Antibody variants against a stress-response A/B barrel protein

The target was a stress-response A/B barrel domain-containing protein from Eubacteriales: MVKHLVMWNFREDFPEEKKEEMAKEADARLKALVGQIKGLTYAEMKRNRLPGSSRDLLLVSELETVEDLEAYQTHPLHVAVANEVIKPAACDRVCFDYEM

The starting antibody Fv, numbered sequentially along each chain, was: VH: EVQLLESGGGLVQPGGSLRLSCAASGFTFSSYFMSWVRQAPGKGLEWVSSIDQGGDYTYYADSVKGRFTISRDNSKNTLYLQMNSLRAEDTAVYYCARDDYMNPNGEFGDDVWGQGTTVTVSS VL: QAVLTQPASLSASPGASASLTCTLRSGFSVSFTMIYWYQQKPGSPPQYLLRYFFDSYKQQGSGVPSRFSGSKDASANAGILLISGLQSEDEADYYCMIYHNLVQVFGGGTKLTVL

Predicted structure:
Amino acid sequence: MVKHLVMWNFREDFPEEKKEEMAKEADARLKALVGQIKGLTYAEMKRNRLPGSSRDLLLVSELETVEDLEAYQTHPLHVAVANEVIKPAACDRVCFDYEM
Amino acid sequence: EVQLLESGGGLVQPGGSLRLSCAASGFTFSSYFMSWVRQAPGKGLEWVSSIDQGGDYTYYADSVKGRFTISRDNSKNTLYLQMNSLRAEDTAVYYCARDDYMNPNGEFGDDVWGQGTTVTVSS
Amino acid sequence: QAVLTQPASLSASPGASASLTCTLRSGFSVSFTMIYWYQQKPGSPPQYLLRYFFDSYKQQGSGVPSRFSGSKDASANAGILLISGLQSEDEADYYCMIYHNLVQVFGGGTKLTVL
Repeated sequence: MVKHLVMWNFREDFPEEKKEEMAKEADARLKALVGQIKGLTYAEMKRNRLPGSSRDLLLVSELETVEDLEAYQTHPLHVAVANEVIKPAACDRVCFDYEM
Repeated sequence: EVQLLESGGGLVQPGGSLRLSCAASGFTFSSYFMSWVRQAPGKGLEWVSSIDQGGDYTYYADSVKGRFTISRDNSKNTLYLQMNSLRAEDTAVYYCARDDYMNPNGEFGDDVWGQGTTVTVSS
Repeated sequence: QAVLTQPASLSASPGASASLTCTLRSGFSVSFTMIYWYQQKPGSPPQYLLRYFFDSYKQQGSGVPSRFSGSKDASANAGILLISGLQSEDEADYYCMIYHNLVQVFGGGTKLTVL
């Protein structure tokens, strides 16, 4: 079991009033991939609401194997969500993966 | 210059088969999703099928699923559409299209369309 | 019901502006949907014009005049293609398209007449 964590900031020019809606849309689209991508067992987008965090958005995801994580990164359904929802609104991507 | 050239269209009876080809040039073919889009006479555009860069993932409109097979040969820069069990409603101009949206490098480019090849299914 | 709805026809005078709409069905949100626009002249293949997500995230097709632009009307759940300074050569069919989970969905098209 592999935990895949990814964080972003919102783009500077992304409207404040659309940030909550974006985070909800990303969460819905990522959850819909579970069961559609081999080995993807969990996905959730969280929006930071606490002061002191260095990033605005967190993807929490789980994959069965390291090989499944590698395939997930380039999977067309995942790339579609990244290009359609995440990239228009988010920047400063960082990633942290670990085995459970 | 980016070019897409379709071929293989023609007249065929219902229940027949045709194989369409699309020759690509002027870009790195293996880096792009490719699509087939058709247009029946006097009608709008209808997406038919798409294939990823490596040919590992294929997608079909419900109207053609089970009858049409999309494939690609990256060593020949060629996209294919095998059309089986053809019906009168498959009569259309078939366009080959490069799908730049799904480029994993993340850079925007133009969608590119070929000139089309005509398929007529008639008894 | 159709996922994308476009008016069948629209007329406008040379030099005026035309606003072509592409309305998404309930259950789809234009706010988080990239809208693609294509032009098709009689006897020719479709030509890519532009894609629009937001003013900071859009792309104009190569060689497409700047008088073509995209926008959205969130209250109508619609993408908009604006053509300003209409010329007789702009008379064509115009299609919108979206991706939904890799499926391309086209609108029915709008025939623009320049009178």

Every structure and every verdict on binding came from computational prediction, and none from measurement.

The first design made the light-chain replacement Y57F in CDR-L2, where the tyrosine lay against target K87 and P88. It was predicted to be tolerated without benefit, so the starting design remained the incumbent. Phenylalanine kept those contacts and reached target R11, while light-chain F54 parted from target P15. The hydroxyl apparently contributed little.

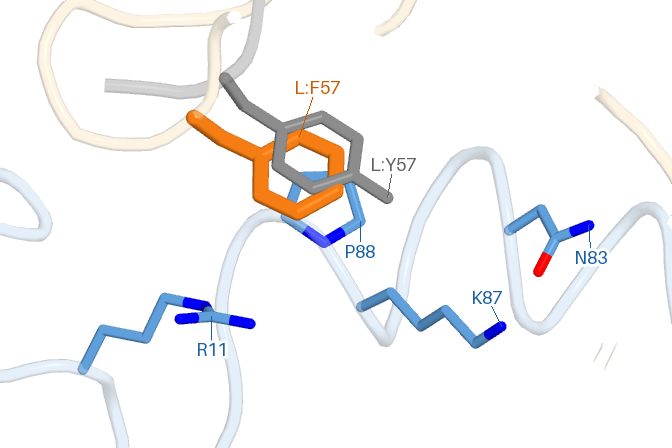
Light-chain Y57F is shown with the old side chain in gray, the new one in orange, and target R11, N83, K87 and P88 in blue. Each close-up shows one of several predicted models, with close polar atoms joined by dashes; some don't hold up in repeat predictions, and the text doesn't count them.

Heavy-chain Y57D changed a CDR-H2 tyrosine that rested on target H75 and P76. The calculation disfavored it, and it was dropped. The complex could not be modelled reliably, but a short, charged aspartate would plausibly be a poor substitute for an aromatic face against histidine and proline rings.

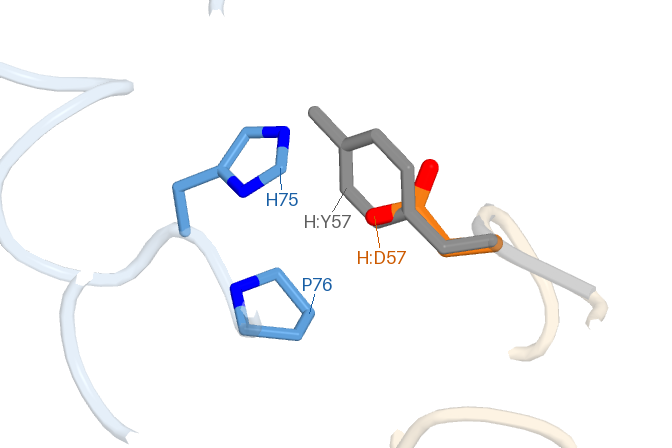
Heavy-chain Y57D is overlaid on the incumbent's pose beside target H75 and P76.

In CDR-L1, light-chain F32L replaced a ring that touched target E21, M22 and E25. The result was a large predicted gain, and this design became the incumbent. Leucine kept target E21 and M22 but exchanged E25 for F14. Elsewhere, heavy-chain Y57 gained a hydrogen bond to target H75, heavy-chain Y101 met target A80, and light-chain S31 met target K18. The smaller, branched side chain may have fitted the nonpolar surface of target F14 and M22 better, letting the other loops settle.

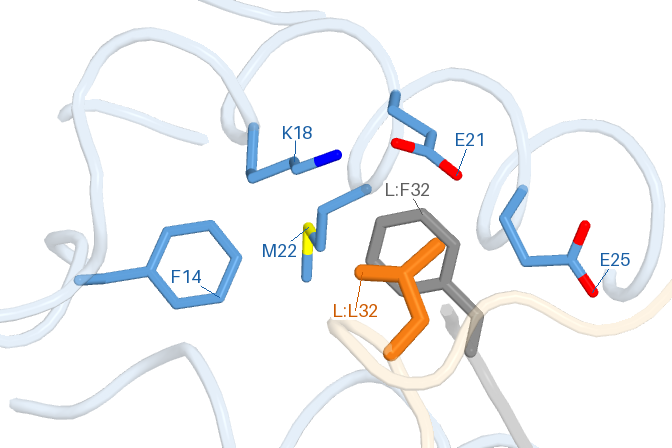
Light-chain F32L is shown with target F14, K18, E21, M22 and E25.

The next design combined light-chain F53L, D55H and Y57V, all in CDR-L2. In the incumbent, F53 sat against target F14, P88 and A89, D55 grazed target D13, and Y57 lay along target R11, K87 and P88. The combination was predicted to be severely damaging and was set aside. L53 retained only target P88, V57 scarcely reached that proline, and H55 had no lasting partner. Light-chain S56 and N101 lost hydrogen bonds to target D13 and E84, respectively, although light-chain S31 formed new ones to target K18 and E21. Shrinking both aromatic residues probably removed useful packing, though no single replacement could be blamed.

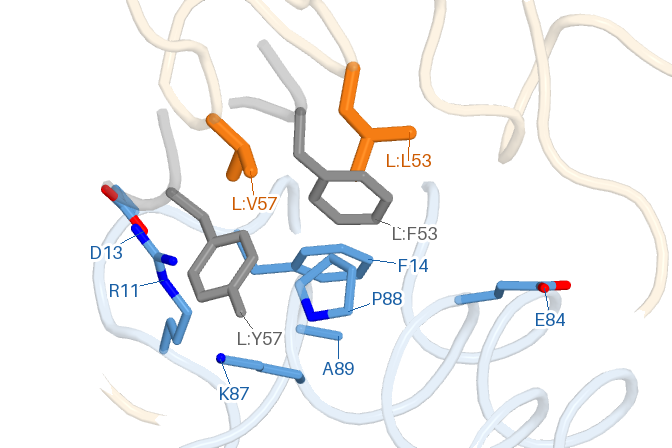
Light-chain Y57V and F53L are shown with target R11, F14, K87, P88 and A89.

Light-chain S31P, F53V and Y57F came together. S31 had touched target K18, F53 target F14, P88 and A89, and Y57 target R11, K87 and P88. A large predicted loss left the incumbent in place. P31 and F57 preserved their predecessors' contacts, whereas V53 held only target P88. Since Y57F had been tolerated in the starting design, the shortened side chain at 53 was the likeliest cause, although proline might also have strained CDR-L1.

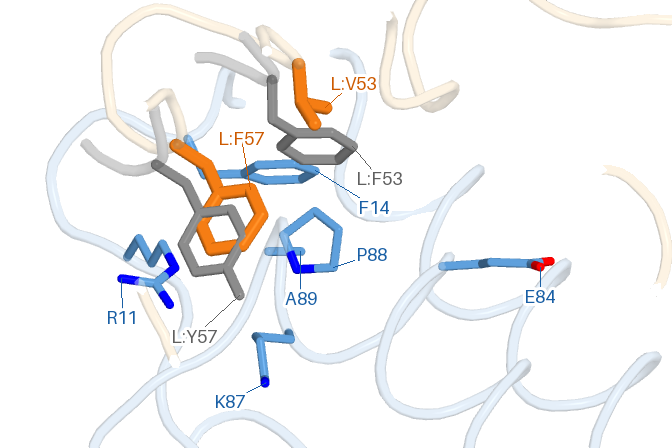
Light-chain Y57F and F53V appear beside target R11, F14, K87, P88 and A89.

Another design joined heavy-chain Y57F to light-chain H100R and L102N in CDR-L3. The tyrosine had contacted target H75 and P76, hydrogen-bonding to the former, and H100 had brushed target E84. L102 had covered target P76 and A80 while its backbone bonded to target E84. The set was disfavored by the calculation and discarded. F57 kept its packing without the hydrogen bond. R100 formed a salt bridge with target E25 but approached the like-charged target R29. N102 traded packing for a hydrogen bond to the backbone of target P76, and heavy-chain F33 lost touch with that proline. Repulsion and reduced nonpolar contact may have outweighed the new polar bonds.

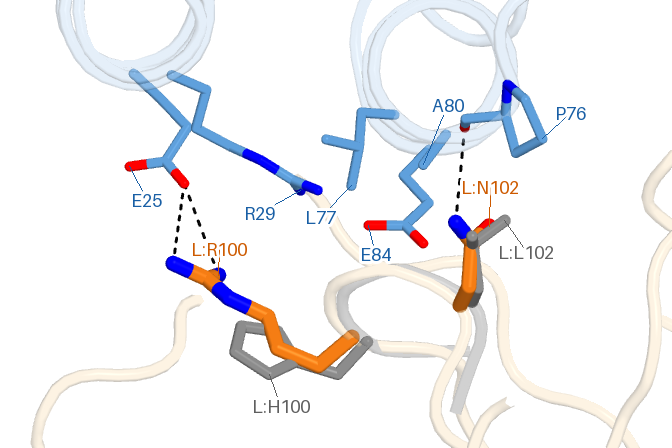
Light-chain L102N and H100R are shown with target E25, R29, P76, A80 and E84.

Heavy-chain D52N, at a CDR-H2 residue that skimmed target P76, was combined with light-chain F53L and F54P. F53 had contacted target F14, P88 and A89, and F54 target F14 and P15. The calculation strongly disfavored this design, and the incumbent stood. No dependable structure emerged to explain why, though removing adjacent rings and constraining the backbone with proline could have disrupted CDR-L2.

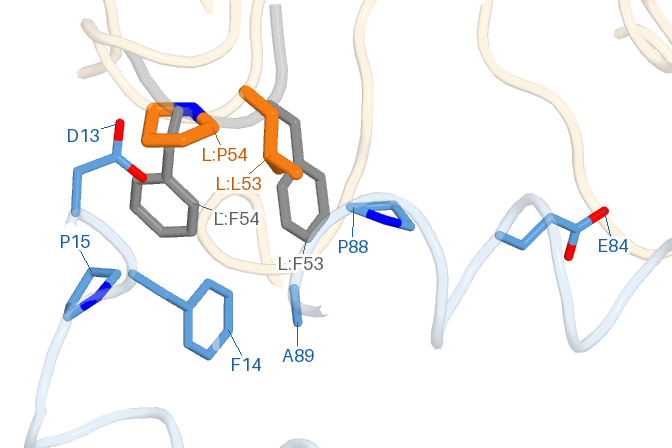
Light-chain F53L and F54P are drawn with target F14, P15, P88 and A89.

Heavy-chain Y59T shortened a CDR-H2 residue that leaned on target P76. Predicted binding hardly moved, and the replacement was not kept. Threonine made no persistent contact, while heavy-chain Y57 picked up target L77 and lost its hydrogen bond to target H75. Neither that bond nor the ring at 59 seemed essential.

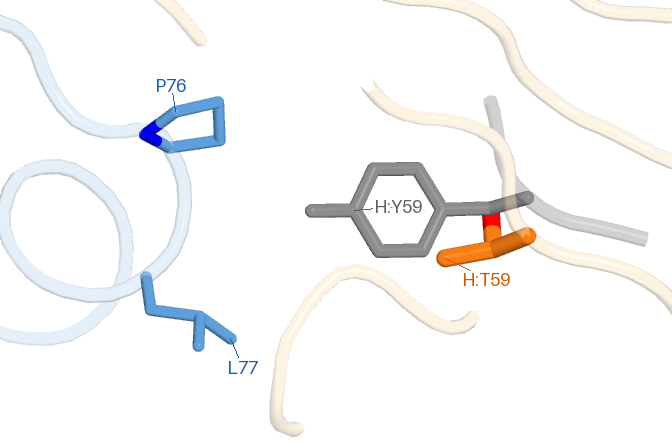
Heavy-chain Y59T is shown near target P76 and L77.

Light-chain L102V trimmed the leucine that touched target P76 and A80 and bonded through its backbone to target E84. It was predicted to be neutral, leaving the incumbent unchanged. Valine contacted target P76 and L77, and the bond between heavy-chain Y57 and target H75 again disappeared. A smaller aliphatic group appeared sufficient beside the proline.

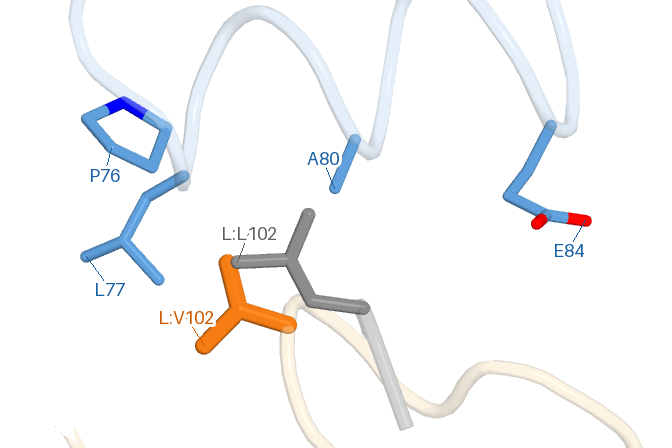
Light-chain L102V appears with target P76, L77, A80 and E84.

Light-chain L32N put an amide where leucine had nestled against target F14, E21 and M22. The predicted loss was large, so leucine stayed. The variant's placement on the target was too uncertain to assign contacts. Because asparagine is close to leucine in size, the result suggested that this site needed nonpolar character as well as a compact shape.

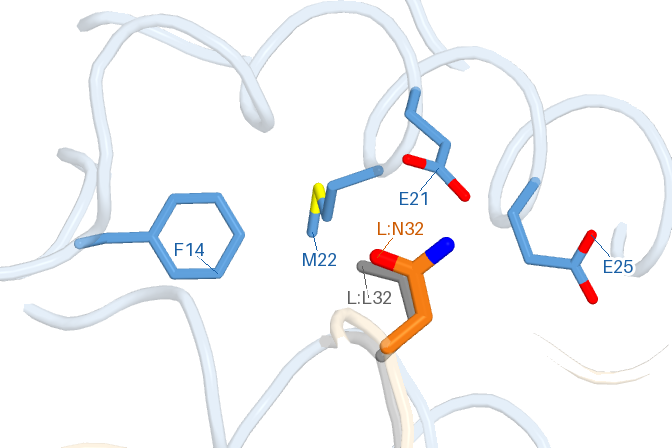
Light-chain L32N is overlaid on the incumbent's pose with target F14, E21, M22 and E25.

Heavy-chain Y101W in CDR-H3 accompanied light-chain L32F and F53K. Y101 had spanned target V79, A80, N83 and E84, with hydrogen bonds to the latter two. L32 had touched target F14, E21 and M22, and F53 target F14, P88 and A89. Predicted to be highly damaging, the design went no further. It yielded no trustworthy model of the complex. Undoing F32L probably contributed, but the effect of tryptophan could not be separated from the rest.

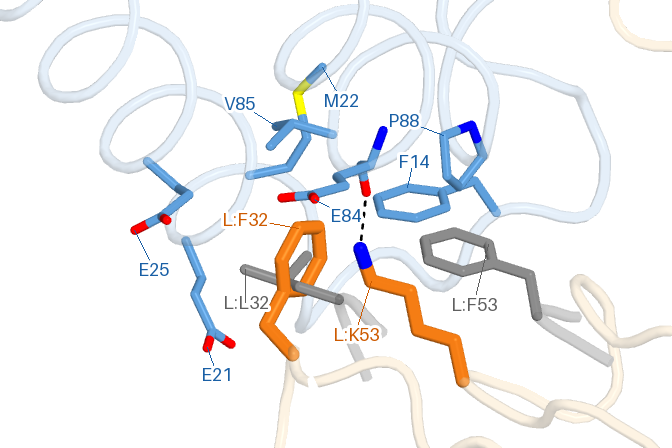
Light-chain L32F and F53K are shown with target F14, E21, M22, E25, E84 and P88.

Light-chain F53K was then made alone, removing the ring from target F14, P88 and A89. It was strongly disfavored by the calculation and rejected. Lysine kept target P88 and hydrogen-bonded to the backbone of target E84, but lost F14 and A89, while hydrogen bonds shifted around light-chain S31 and S56. Leucine and valine had lost the same partners, suggesting that the broad phenyl ring bridged a nonpolar patch that none of these alternatives could span.

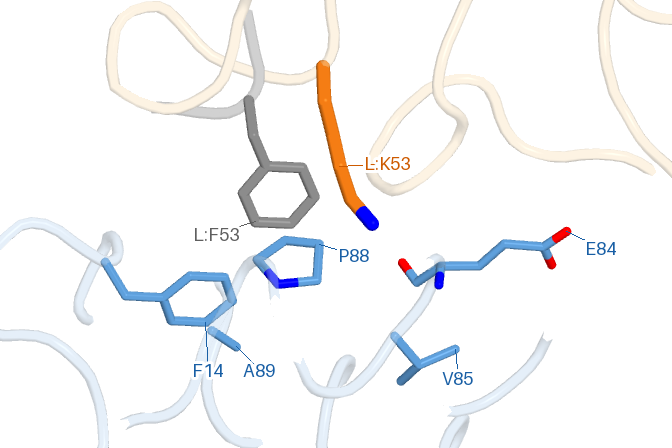
Light-chain F53K is drawn beside target F14, E84, V85, P88 and A89.

Heavy-chain G106W was grouped with light-chain Y57I and N101Y. G106, in CDR-H3, had only grazed target K87, Y57 had covered target R11, K87 and P88, and N101 had hydrogen-bonded to target R29 and, through its backbone, E84. The calculation showed no clear preference, so the incumbent was retained. I57 kept only target R11, while W106 took up K87 and P88. The new light-chain Y101 rested against target R29 and preserved the backbone bond. Tryptophan may have compensated from the heavy chain for packing surrendered by the light chain.

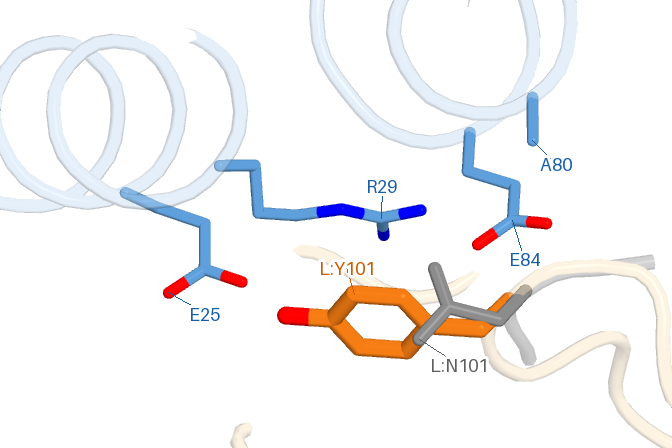
Light-chain N101Y is shown with target E25, R29, A80 and E84.

Heavy-chain M102W enlarged a CDR-H3 residue adjoining target V79. It brought neither a predicted gain nor a loss and was not adopted. Tryptophan touched the same valine, its extra bulk apparently finding nothing further to engage.

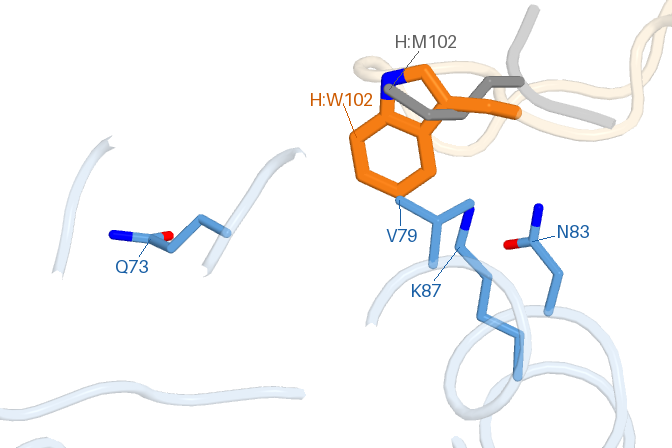
Heavy-chain M102W appears with target Q73, V79, N83 and K87.

Light-chain M34I, F54S and L102V formed the next design. M34, in CDR-L1, had lacked a stable target contact, F54 had lain against target F14 and P15, and L102 had touched target P76 and A80, with a backbone bond to E84. The combination was predicted to be advantageous and became the incumbent. I34 reached target P88, S54 only brushed target D13, and V102 kept target P76 and the backbone bond. Heavy-chain Y101 gained a hydrogen bond to the backbone of target N83 while losing one to E84 and its contact with A80. As L102V alone had been neutral, the added packing at 34 was a plausible explanation, but neither M34I nor F54S was tested separately.

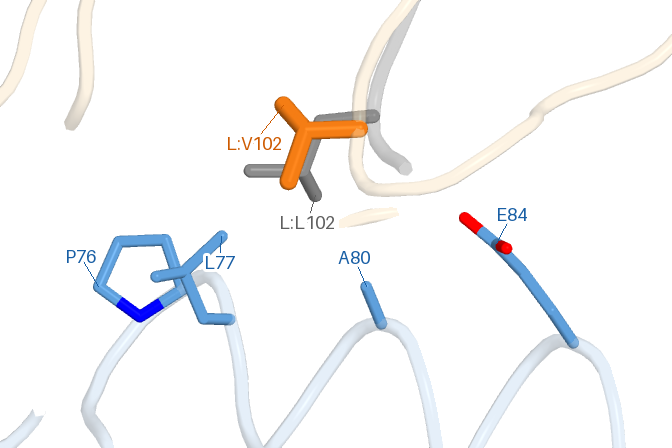
Light-chain L102V is shown beside target P76, L77, A80 and E84.

Light-chain Y99F removed the hydroxyl from a CDR-L3 ring lying against target E84. The replacement was predicted to be tolerated but offered no advantage, and tyrosine stayed. Phenylalanine made the same contact, which therefore seemed to depend on the ring.

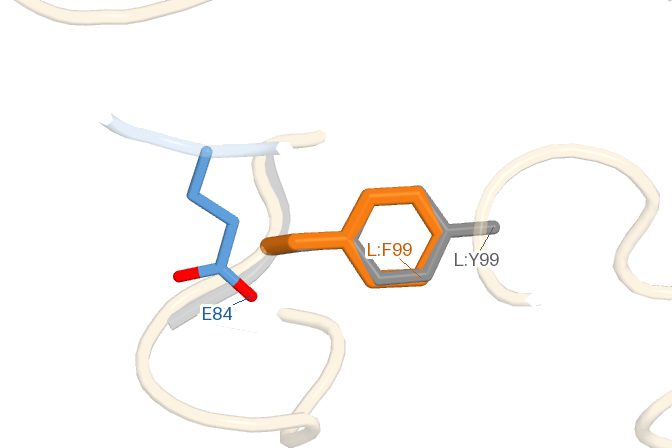
Light-chain Y99F is drawn with target E84.

The best design overall carried light-chain F32L, M34I, F54S and L102V, with a confidently modelled interface and a large predicted gain over the start. Its sequence was: VH: EVQLLESGGGLVQPGGSLRLSCAASGFTFSSYFMSWVRQAPGKGLEWVSSIDQGGDYTYYADSVKGRFTISRDNSKNTLYLQMNSLRAEDTAVYYCARDDYMNPNGEFGDDVWGQGTTVTVSS VL: QAVLTQPASLSASPGASASLTCTLRSGFSVSLTIIYWYQQKPGSPPQYLLRYFSDSYKQQGSGVPSRFSGSKDASANAGILLISGLQSEDEADYYCMIYHNVVQVFGGGTKLTVL

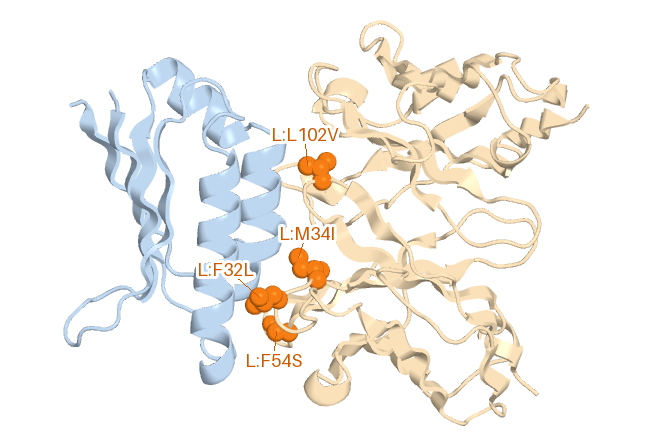
The whole final complex is shown with the target in pale blue, the binder in pale orange, and side chains that differ from the start as orange spheres.

The predictions most clearly favored well-fitted nonpolar side chains around target F14, M22, P88 and A89. Light-chain 32 did best as leucine, ahead of both bulkier phenylalanine and polar asparagine. Light-chain 53 did best as phenylalanine: every design that replaced it suffered a large predicted loss, although only lysine was tried alone. Isoleucine at light-chain 34 added contact with target P88 within a favored combination, which also did without the ring at light-chain 54. An aromatic residue over target K87 and P88 seemed useful, whether supplied by light-chain 57 or, in one combination, heavy-chain 106.

Around target H75 and P76, the calculations favored tyrosine over aspartate at heavy-chain 57 and accepted leucine or valine at light-chain 102. Heavy-chain Y101 and light-chain S56 and N101 supplied modelled hydrogen bonds across target N83, E84, D13 and R29, though their individual importance was not established. Heavy-chain 59 and 102 and light-chain 99 each tolerated the replacement tried. Above all, the predictions argued against putting polar or charged residues at light-chain 32 or 53 or heavy-chain 57, and against counting on a new hydrogen bond or salt bridge to repay lost nonpolar packing.